The target was glutaredoxin, a small protein of the thioredoxin fold. The site combined helix surfaces, an exposed strand edge and neighbouring loops, and the binder was an antibody Fv.

Target sequence: MTDAVQQRIADIVNGNDVVLFMKGTPLFPQCGFSSRAIAILEHLGVAYDSVDVLQDQAIRQGIKAFSDWPTIPQLYVKGEFVGGSDIMMEMYEAGELQQLMADQGVAAAN

Starting design: VH: QVQLVQSGAEVKKPGSSVKVSCKASGGSYSNRNIHWVRQAPGQGLEWIGRINPEYGYTNYNQKFKGRATITADKSTSTAYMELSSLRSEDTAVYYCARRPYDLPKILIYWGQGTLVTVSS VL: QIQLTQSPSSLSASVGDRVTITCSASSSVLFVYWYQQKPGKAPKAWIYYTKTRNSGVPSRFSGSGSGTDYTLTISSLQPEDFATYYCQQNKSLQRTFGGGTKVEIK

Computed backbone of the complex, before any changes:
């Protein structure tokens, strides 16, 4: 059975269409990789939520085990892990990230 | 390079338990998630669950909740899967598996498999 | 948890044939992953992210699809391609496999 931290993460990623776990906030990213991930999402123009892992050490540790992915940031779409900063950039440059968002019916940001 | 070596085949009676081990070697992946997957004779693959050995987090297929217990010993780089209240339909090859560092969600490294036979 | 239904469950084909295997999910997923398995062996990771070939996988293999409907296509079957192929999804905390498609020599 999933422990309480893993369940909290599951609730977050399943309760929101697009979630970025990051260091800092979209206005004040605290590392270059998080800054690049936010820039990509802003250019896509999609609605998203963010979780600042620097404010919650349990989430910071738990998200790495949840995805089995060692680094921050981490992008989730419709409850599924997509990738970190490098994967987001690769998919964005290939048009694949935009196609993914369109295929999943992700709402535009206002 | 990661190697996953599993314990040997077992023959069990219905109602008993089995505990299969999976020892990881080859260094850099020793504390990453270990997954357990089984395959009954002539049948497909079925995910049982996973453990993160570093933090102890587990997640199980709902079908096995209450019967499967996955544990790990970081000091020996060994994971264990115990299945209780065995039935004949639990006869299967049990695999441990891991994904690589840089590829999410696909299991690349697999143990050799452990045949568990449940017969009366 | 999301069920994956593969079709057909088995097929017979000749070397050089084009083969298409389908994988239908009971609800929408982002990606499907494919494994190849030969008798007596552990599965091999084949395709990830729906369409990206794993290292060493020949270009005759391709994956496609989105939402609930996914395919694996072998453009020109070779003798080493006779195996069972499984699709897999990993939405949220639950990993499930399709029932498999056995590709046999005609």
């Amino acid at each position: 059975m999933t422990d309480a931290v893993q369940q909290r993460i599951a609730d977050i990623v399943n309760g929101n269409d697009v979630v970025l776990f990051m260091k800092g906030t979209p206005l004040f990213p605290q590392c270059g990789f998080s800054s690049r991930a936010i820039a990509i999402l802003e250019h896509l123009g999609v609605a998203y939520d963010s979780v600042d892992v620097l404010q919650d050490q349990a989430i910071r540790q738990g998200i790495k085990a949840f995805s089995d992915w060692p680094t921050i940031p981490q992008l989730y779409v419709k409850g599924e892990f997509v990738g970190g900063s490098d994967i987001m950039m690769e998919m964005y440059e290939a048009g694949e990230l935009q196609q993914l968002m369109a295929d999943q019916g992700v709402a535009a940001a206002n | 390079q990661v190697q996953l070596v599993q314990s040997g085949a077992e023959v069990k009676k219905p109602g008993s338990s089995v505990k299969v081990s999976c020892k990881a070697s080859g260094g850099s992946y020793s504390n990453r998630n270990i997954h357990w997957v089984r395959q009954a004779p002539g049948q497909g693959l079925e995910w049982i669950g996973r453990i993160n050995p570093e933090y102890g987090y587990t997640n199980y297929n709902q079908k096995f909740k209450g019967r499967a217990t996955i544990t790990a010993d970081k000091s020996t780089s060994t994971a264990y899967m115990e299945l209780s209240s065995l039935r004949s339909e639990d006869t299967a090859v049990y695999y441990c598996a891991r994904r690589p560092y840089d590829l999410p969600k696909i299991l690349i490294y697999w143990g050799q498999g452990t045949l568990v036979t449940v017969s009366s | 948890q999301i069920q994956l239904t593969q079709s057909p469950s088995s097929l017979s084909a000749s070397v050089g044939d084009r083969v298409t295997i389908t994988c239908s999910a009971s609800s929408s997923v982002l990606f499907v992953y494919w494994y190849q398995q030969k008798p007596g062996k552990a599965p091999k990771a084949w395709i990830y992210y729906t369409k990206t070939r794993n290292s060493g996988v020949p270009s005759r293999f391709s994956g496609s699809g989105s939402g609930t409907d996914y395919t694996l296509t072998i453009s020109s079957l070779q003798p080493e391609d006779f195996a069972t192929y499984y699709c897999q999804q990993n939405k949220s905390l639950q990993r499930t496999f399709g029932g498999g498609t056995k590709v046999e020599i005609k």

Residues are numbered sequentially along each chain, not by an antibody scheme. All structures and binding changes came from a computational model, not from measurement. Each design was built on the best one so far, the working design, and compared with it.

The first edit was light-chain Leu30→Tyr. The leucine lay against target Val77, Glu80, Leu100 and Gln104, and its backbone hydrogen-bonded to Glu80. The tyrosine design was a weaker predicted hit than the start. It had no reliable pose, but a long aromatic side chain may have fitted poorly among those neighbours.

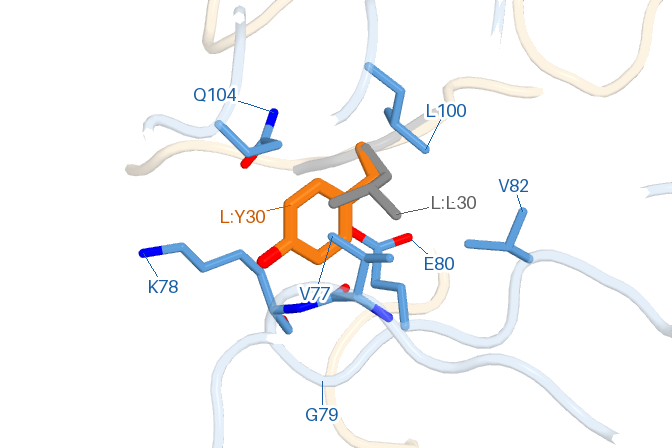
Light-chain Leu30→Tyr overlaid on the earlier pose, with the old side chain gray, the new one orange, and target residues including Val77, Glu80 and Leu100 blue. These views use one predicted model apiece and draw its polar contacts as dashes; the discussion ignores those that don't recur across predictions.

Heavy-chain Pro104→Ile changed a CDR-H3 residue that rested on target Trp69 and Phe81. The variant showed a loss of predicted affinity. Its contacts were uncertain. Isoleucine is also nonpolar, so proline's compact ring or its restraint of the backbone probably mattered.

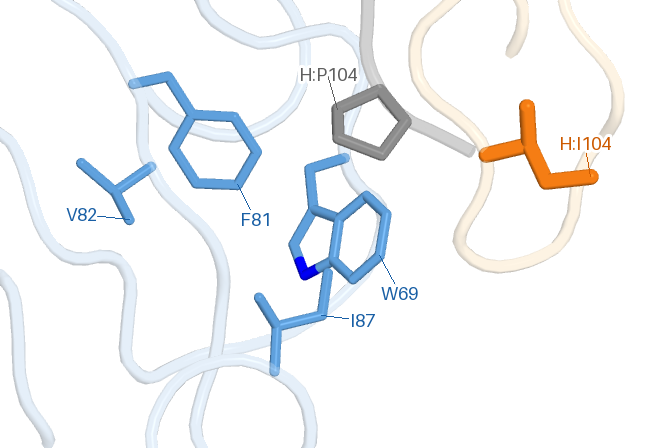
Heavy-chain Pro104→Ile overlaid on the earlier pose, with target Trp69, Phe81 and Ile87.

Light-chain Lys91→Asp replaced a lysine that lay against target Glu80 and hydrogen-bonded to the backbone of target Lys78. With this edit, the binder's modelled hold loosened greatly. No dependable pose emerged. Aspartate lacks lysine's reach, and its negative charge may also have repelled Glu80.

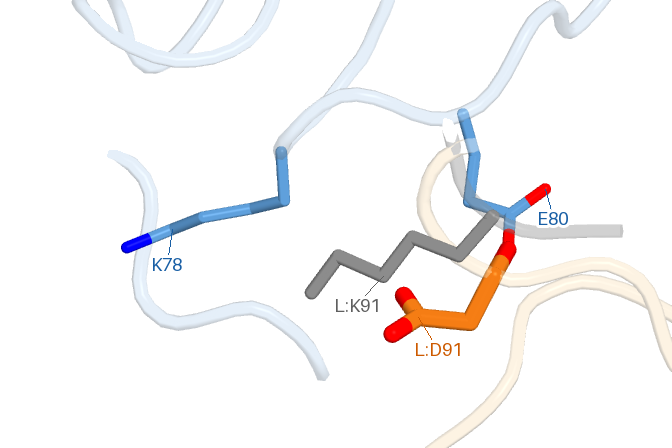
Light-chain Lys91→Asp beside target Lys78 and Glu80.

Light-chain Tyr49→Trp exchanged a residue that hydrogen-bonded to the backbone of target Val82. In silico, the edit lowered affinity. The tryptophan could not be placed reliably, but it has no hydroxyl and probably could not reproduce that bond.

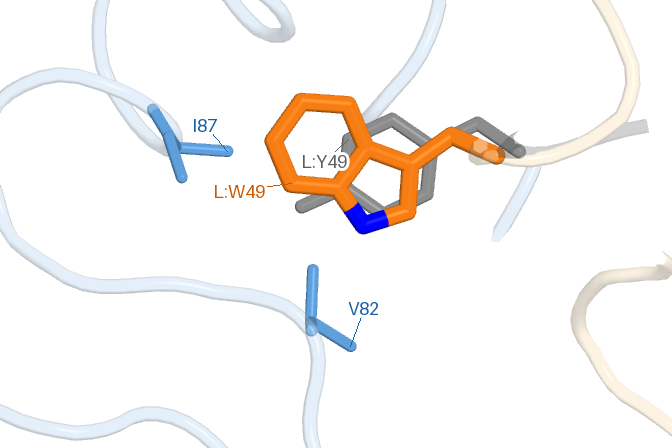
Light-chain Tyr49→Trp with target Val82 and Ile87.

Heavy-chain Asn52→Trp altered a CDR-H2 residue that sat against target Ala65. Carrying it, the binder was severely impaired in predicted binding. The geometry remained unresolved, though a bulky indole plausibly needed more room than the target helix allowed.

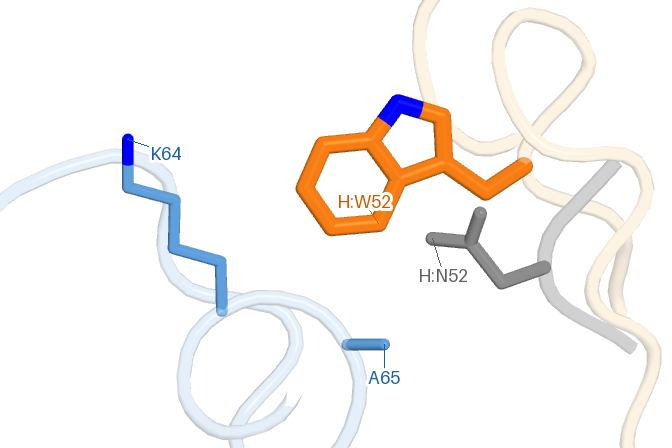
Heavy-chain Asn52→Trp with target Lys64 and Ala65.

Light-chain Lys91→Ile returned to the lysine touching target Lys78 and Glu80. For this binder, the edit greatly hindered computed binding. There was no trustworthy pose to inspect. A branched hydrocarbon presumably could not replace lysine's flexible chain and terminal amine.

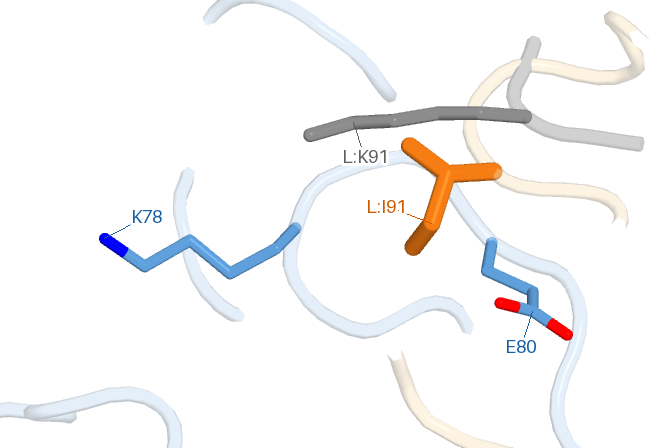
Light-chain Lys91→Ile beside target Lys78 and Glu80.

Light-chain Leu93→Phe changed the CDR-L3 residue in contact with target Phe66. The result was a predicted hit comparable to the working design. Phenylalanine also leaned on Phe66, so the ring apparently preserved the contact without adding much. The starting sequence remained the working design.

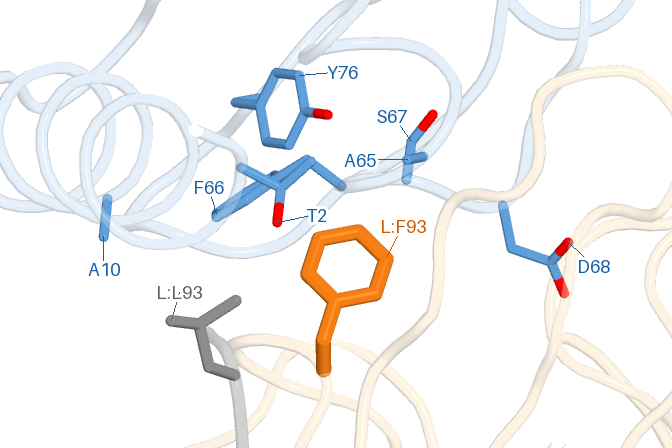
Light-chain Leu93→Phe near target Ala65, Phe66 and Ser67.

Light-chain Ser92→Pro removed a serine that hydrogen-bonded to target Asn14. The variant gained predicted affinity and became the working design. Proline settled against target Phe66, while heavy-chain Pro104 lost contact with target Phe81. In this setting, the new nonpolar contact or a stiffer CDR-L3 may have outweighed those losses.

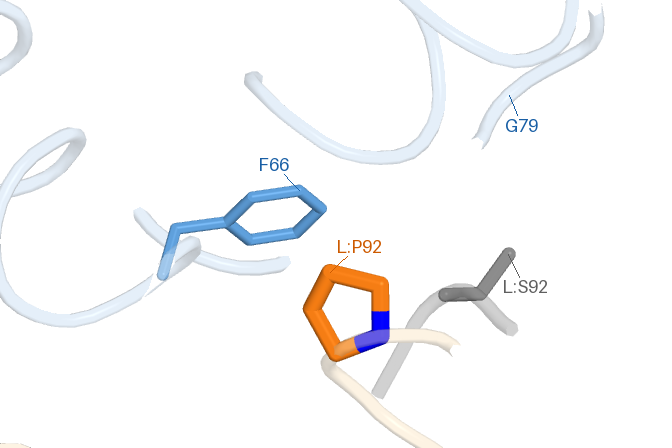
Light-chain Ser92→Pro with target Phe66 and Gly79, the old binder overlaid on the new pose.

The next design combined heavy-chain Asn52→Ser, Tyr57→Leu and Lys105→Glu with light-chain Leu30→Tyr. Asn52 had touched target Ala65, and Tyr57 had lain across target Asp3, Val5, Gln6, Gly62 and Ala65. Lys105 had no consistent partner, while Leu30 met target Val77, Glu80, Leu100 and Gln104. With these edits, the predicted hold loosened sharply. No clear pose was found. Leu30→Tyr had already been unfavourable alone, but the loss could not be divided among the four edits.

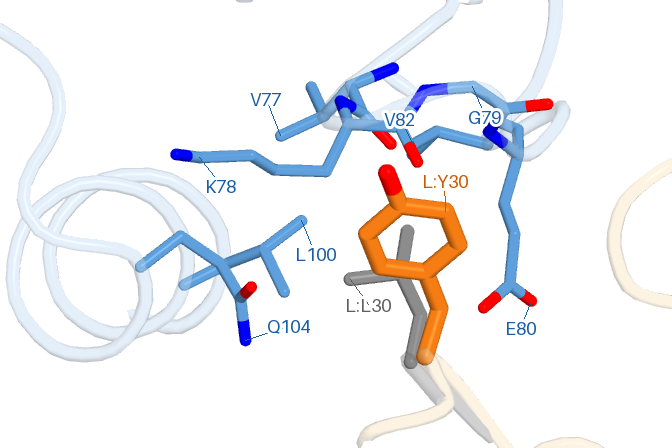
Light-chain Leu30→Tyr from the combined design, overlaid on the earlier pose with target Val77, Glu80 and Leu100.

Light-chain Leu93→His replaced a leucine that now touched target Thr2 as well as Phe66. In silico, this edit lowered affinity substantially, and the complex had no well-defined arrangement. The more polar ring may have been poorly accommodated in this particular design, with light-chain Pro92 next to it.

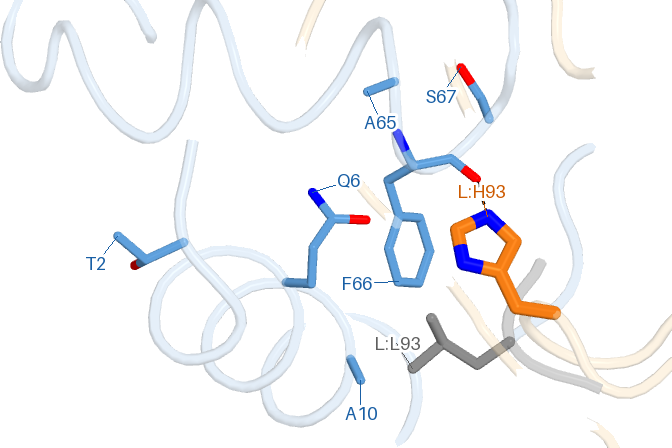
Light-chain Leu93→His with target Thr2, Gln6 and Phe66.

Light-chain Leu30→Tyr was then made alone on the working design, where the leucine still met target Val77, Glu80, Leu100 and Gln104. Carrying the edit, the binder was greatly impaired in modelled binding. The pose was again uncertain, but losses in two backgrounds suggested that this patch suited leucine's size and shape.

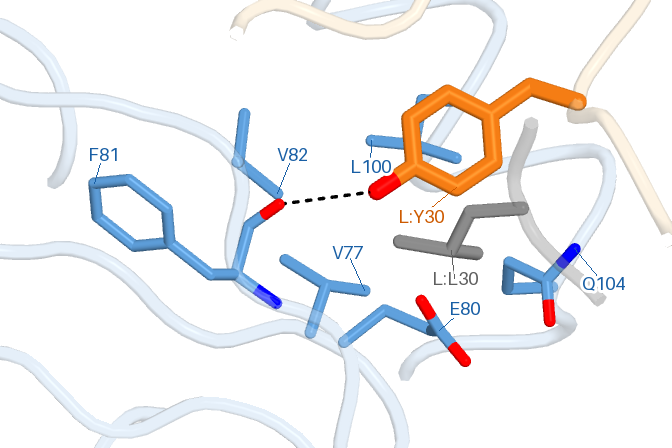
Light-chain Leu30→Tyr among target Val77, Glu80, Leu100 and Gln104.

Light-chain Lys91→Arg kept the positive charge of a residue lying against target Glu80. For this binder, the edit strongly hindered predicted binding. No contacts could be assigned with confidence. Since aspartate, isoleucine and arginine all fared badly, the position seemed to need lysine's particular shape, with charge alone insufficient.

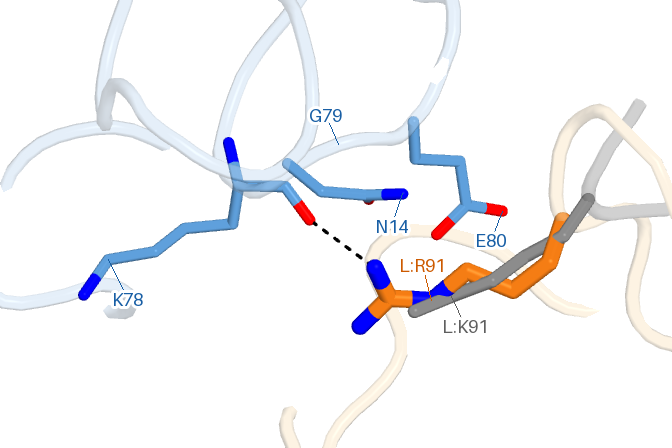
Light-chain Lys91→Arg with target Asn14, Lys78 and Glu80.

Light-chain Phe31→Asn changed a CDR-L1 residue resting on target Val82. This design was a far weaker predicted hit than the working design. Its pose was unreliable, but a small polar amide would probably cover the valine less well than a phenyl ring.

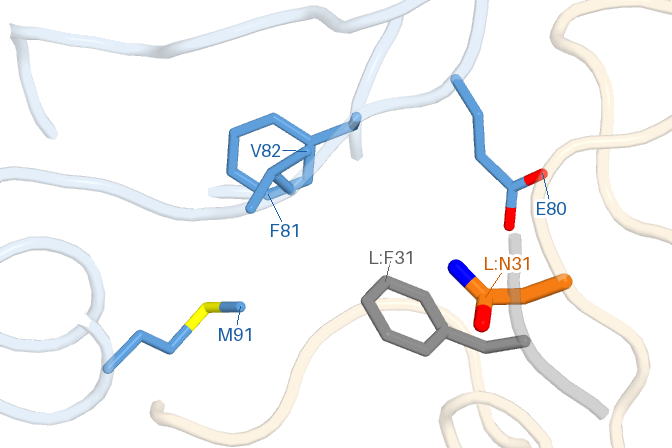
Light-chain Phe31→Asn with target Phe81, Val82 and Met91.

Light-chain Leu93→Arg revisited the leucine against target Thr2 and Phe66. The variant showed a large loss of predicted affinity and gave no settled pose. A long, charged side chain is costly to remove from water and may have been ill suited to close packing here.

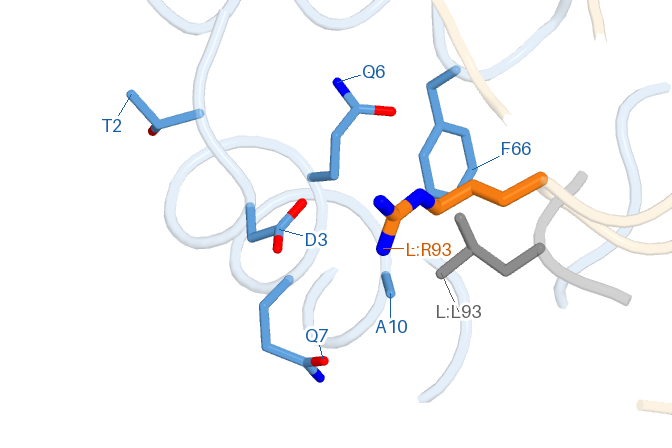
Light-chain Leu93→Arg near target Thr2, Gln6, Ala10 and Phe66.

Another design joined heavy-chain Arg32→Leu and Tyr101→Leu with light-chain Pro92→Ser and Leu93→His. Both heavy-chain residues had touched target Pro70. Both light-chain residues had touched target Phe66, with Leu93 also reaching target Thr2. With these edits, the modelled hold tightened, and all four passed into the working design.

The binder shifted on the target. Light-chain His93 lay against target Phe66 and hydrogen-bonded to its backbone, while light-chain Ser92 had no lasting contact. Heavy-chain Leu32 and Leu101 only grazed target Asp68 and Trp69, respectively. Heavy-chain Pro104 regained target Phe81, and heavy-chain Lys105 formed a salt bridge with target Glu80. In exchange, heavy-chain Asn33 and Arg50 lost their hydrogen bonds to the backbone of target Ala65, and Arg50 also lost its bond to target Gln6. No single edit could take the credit. Histidine had been unfavourable alone, so its fit probably depended on the accompanying edits and the altered pose.

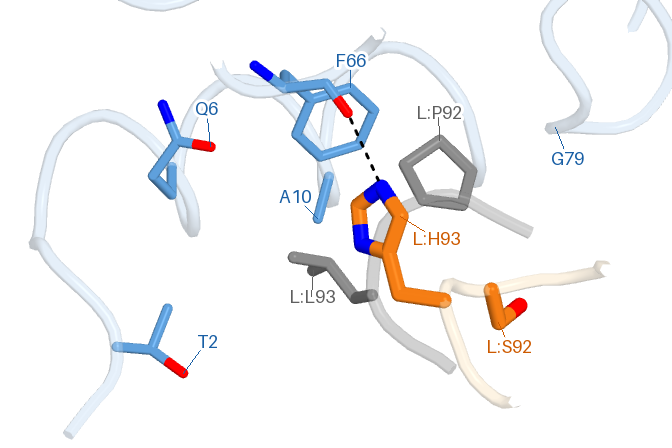
Light-chain Leu93→His and Pro92→Ser with target Thr2, Phe66 and Gly79.

Heavy-chain Lys105→Leu replaced the lysine that now paired with target Glu80 and hydrogen-bonded to the backbone of target Phe81. In silico, the edit lowered affinity steeply. Leucine merely brushed target Ser67 and Phe81. Both polar interactions had gone with the amine, which was the likely cause.

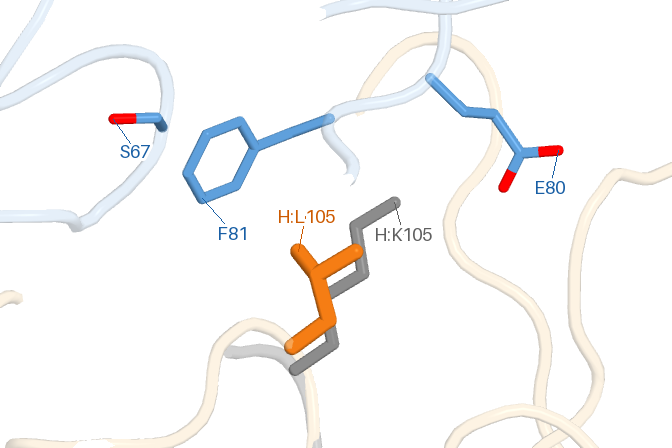
Heavy-chain Lys105→Leu with target Ser67, Glu80 and Phe81.

Heavy-chain Asn52→Ser shortened a residue that by now made only faint contact with target Ala65. Carrying this edit, the binder was improved in predicted binding, and the serine was kept. It only skimmed target Ala65 and Asp68, but its neighbours changed. Heavy-chain Arg50 gained hydrogen bonds to the backbones of target Ala65 and Phe66, and heavy-chain Asn33 bonded to target Asp68 through its side chain instead of its backbone. Light-chain His93 lost its bond to the target Phe66 backbone. The smaller residue may have let nearby side chains settle closer, consistent with the large penalty for tryptophan here.

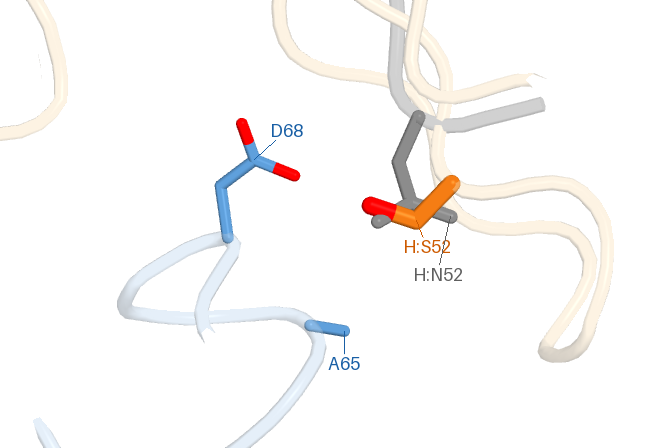
Heavy-chain Asn52→Ser with target Ala65 and Asp68.

This design was the best of the series, with a confidently modelled interface and far better predicted binding than the start. It carried heavy-chain Arg32→Leu, Asn52→Ser and Tyr101→Leu, together with light-chain Leu93→His. Light-chain position 92 had returned to serine.

Final design: VH: QVQLVQSGAEVKKPGSSVKVSCKASGGSYSNLNIHWVRQAPGQGLEWIGRISPEYGYTNYNQKFKGRATITADKSTSTAYMELSSLRSEDTAVYYCARRPLDLPKILIYWGQGTLVTVSS VL: QIQLTQSPSSLSASVGDRVTITCSASSSVLFVYWYQQKPGKAPKAWIYYTKTRNSGVPSRFSGSGSGTDYTLTISSLQPEDFATYYCQQNKSHQRTFGGGTKVEIK

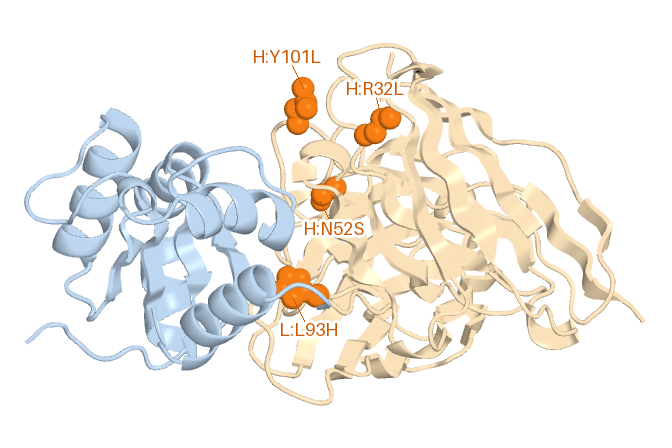
The whole final complex, with the target pale blue, the binder pale orange and side chains that differ from the start as orange spheres.

The predictions favoured a binder that combined well-placed polar groups with closely fitted nonpolar ones. Along the target strand, they favoured lysine at heavy-chain 105 and light-chain 91 beside target Glu80, and tyrosine at light-chain 49 for the backbone of target Val82. Nonpolar packing came from light-chain Leu30 against target Val77 and Leu100, light-chain Phe31 against target Val82, Met91 and Leu100, and heavy-chain Pro104 against target Trp69, Phe81 and Ile87.

Across the site, heavy-chain Asn33, His35 and Arg99 bonded to target Asp68, heavy-chain Arg50 bonded to the target's helix backbone, and heavy-chain Tyr55 and Tyr57 covered target Ala65, although none of these was edited alone. The predictions favoured a small side chain at heavy-chain 52. At light-chain 93, facing target Phe66, leucine and phenylalanine served about equally, whereas histidine was accepted only alongside other edits.

The choices to avoid, by the same predictions, were tryptophan at heavy-chain 52 or light-chain 49, tyrosine at light-chain 30, isoleucine at heavy-chain 104, a small polar residue at light-chain 31, arginine at light-chain 93, and the replacement of either lysine beside target Glu80.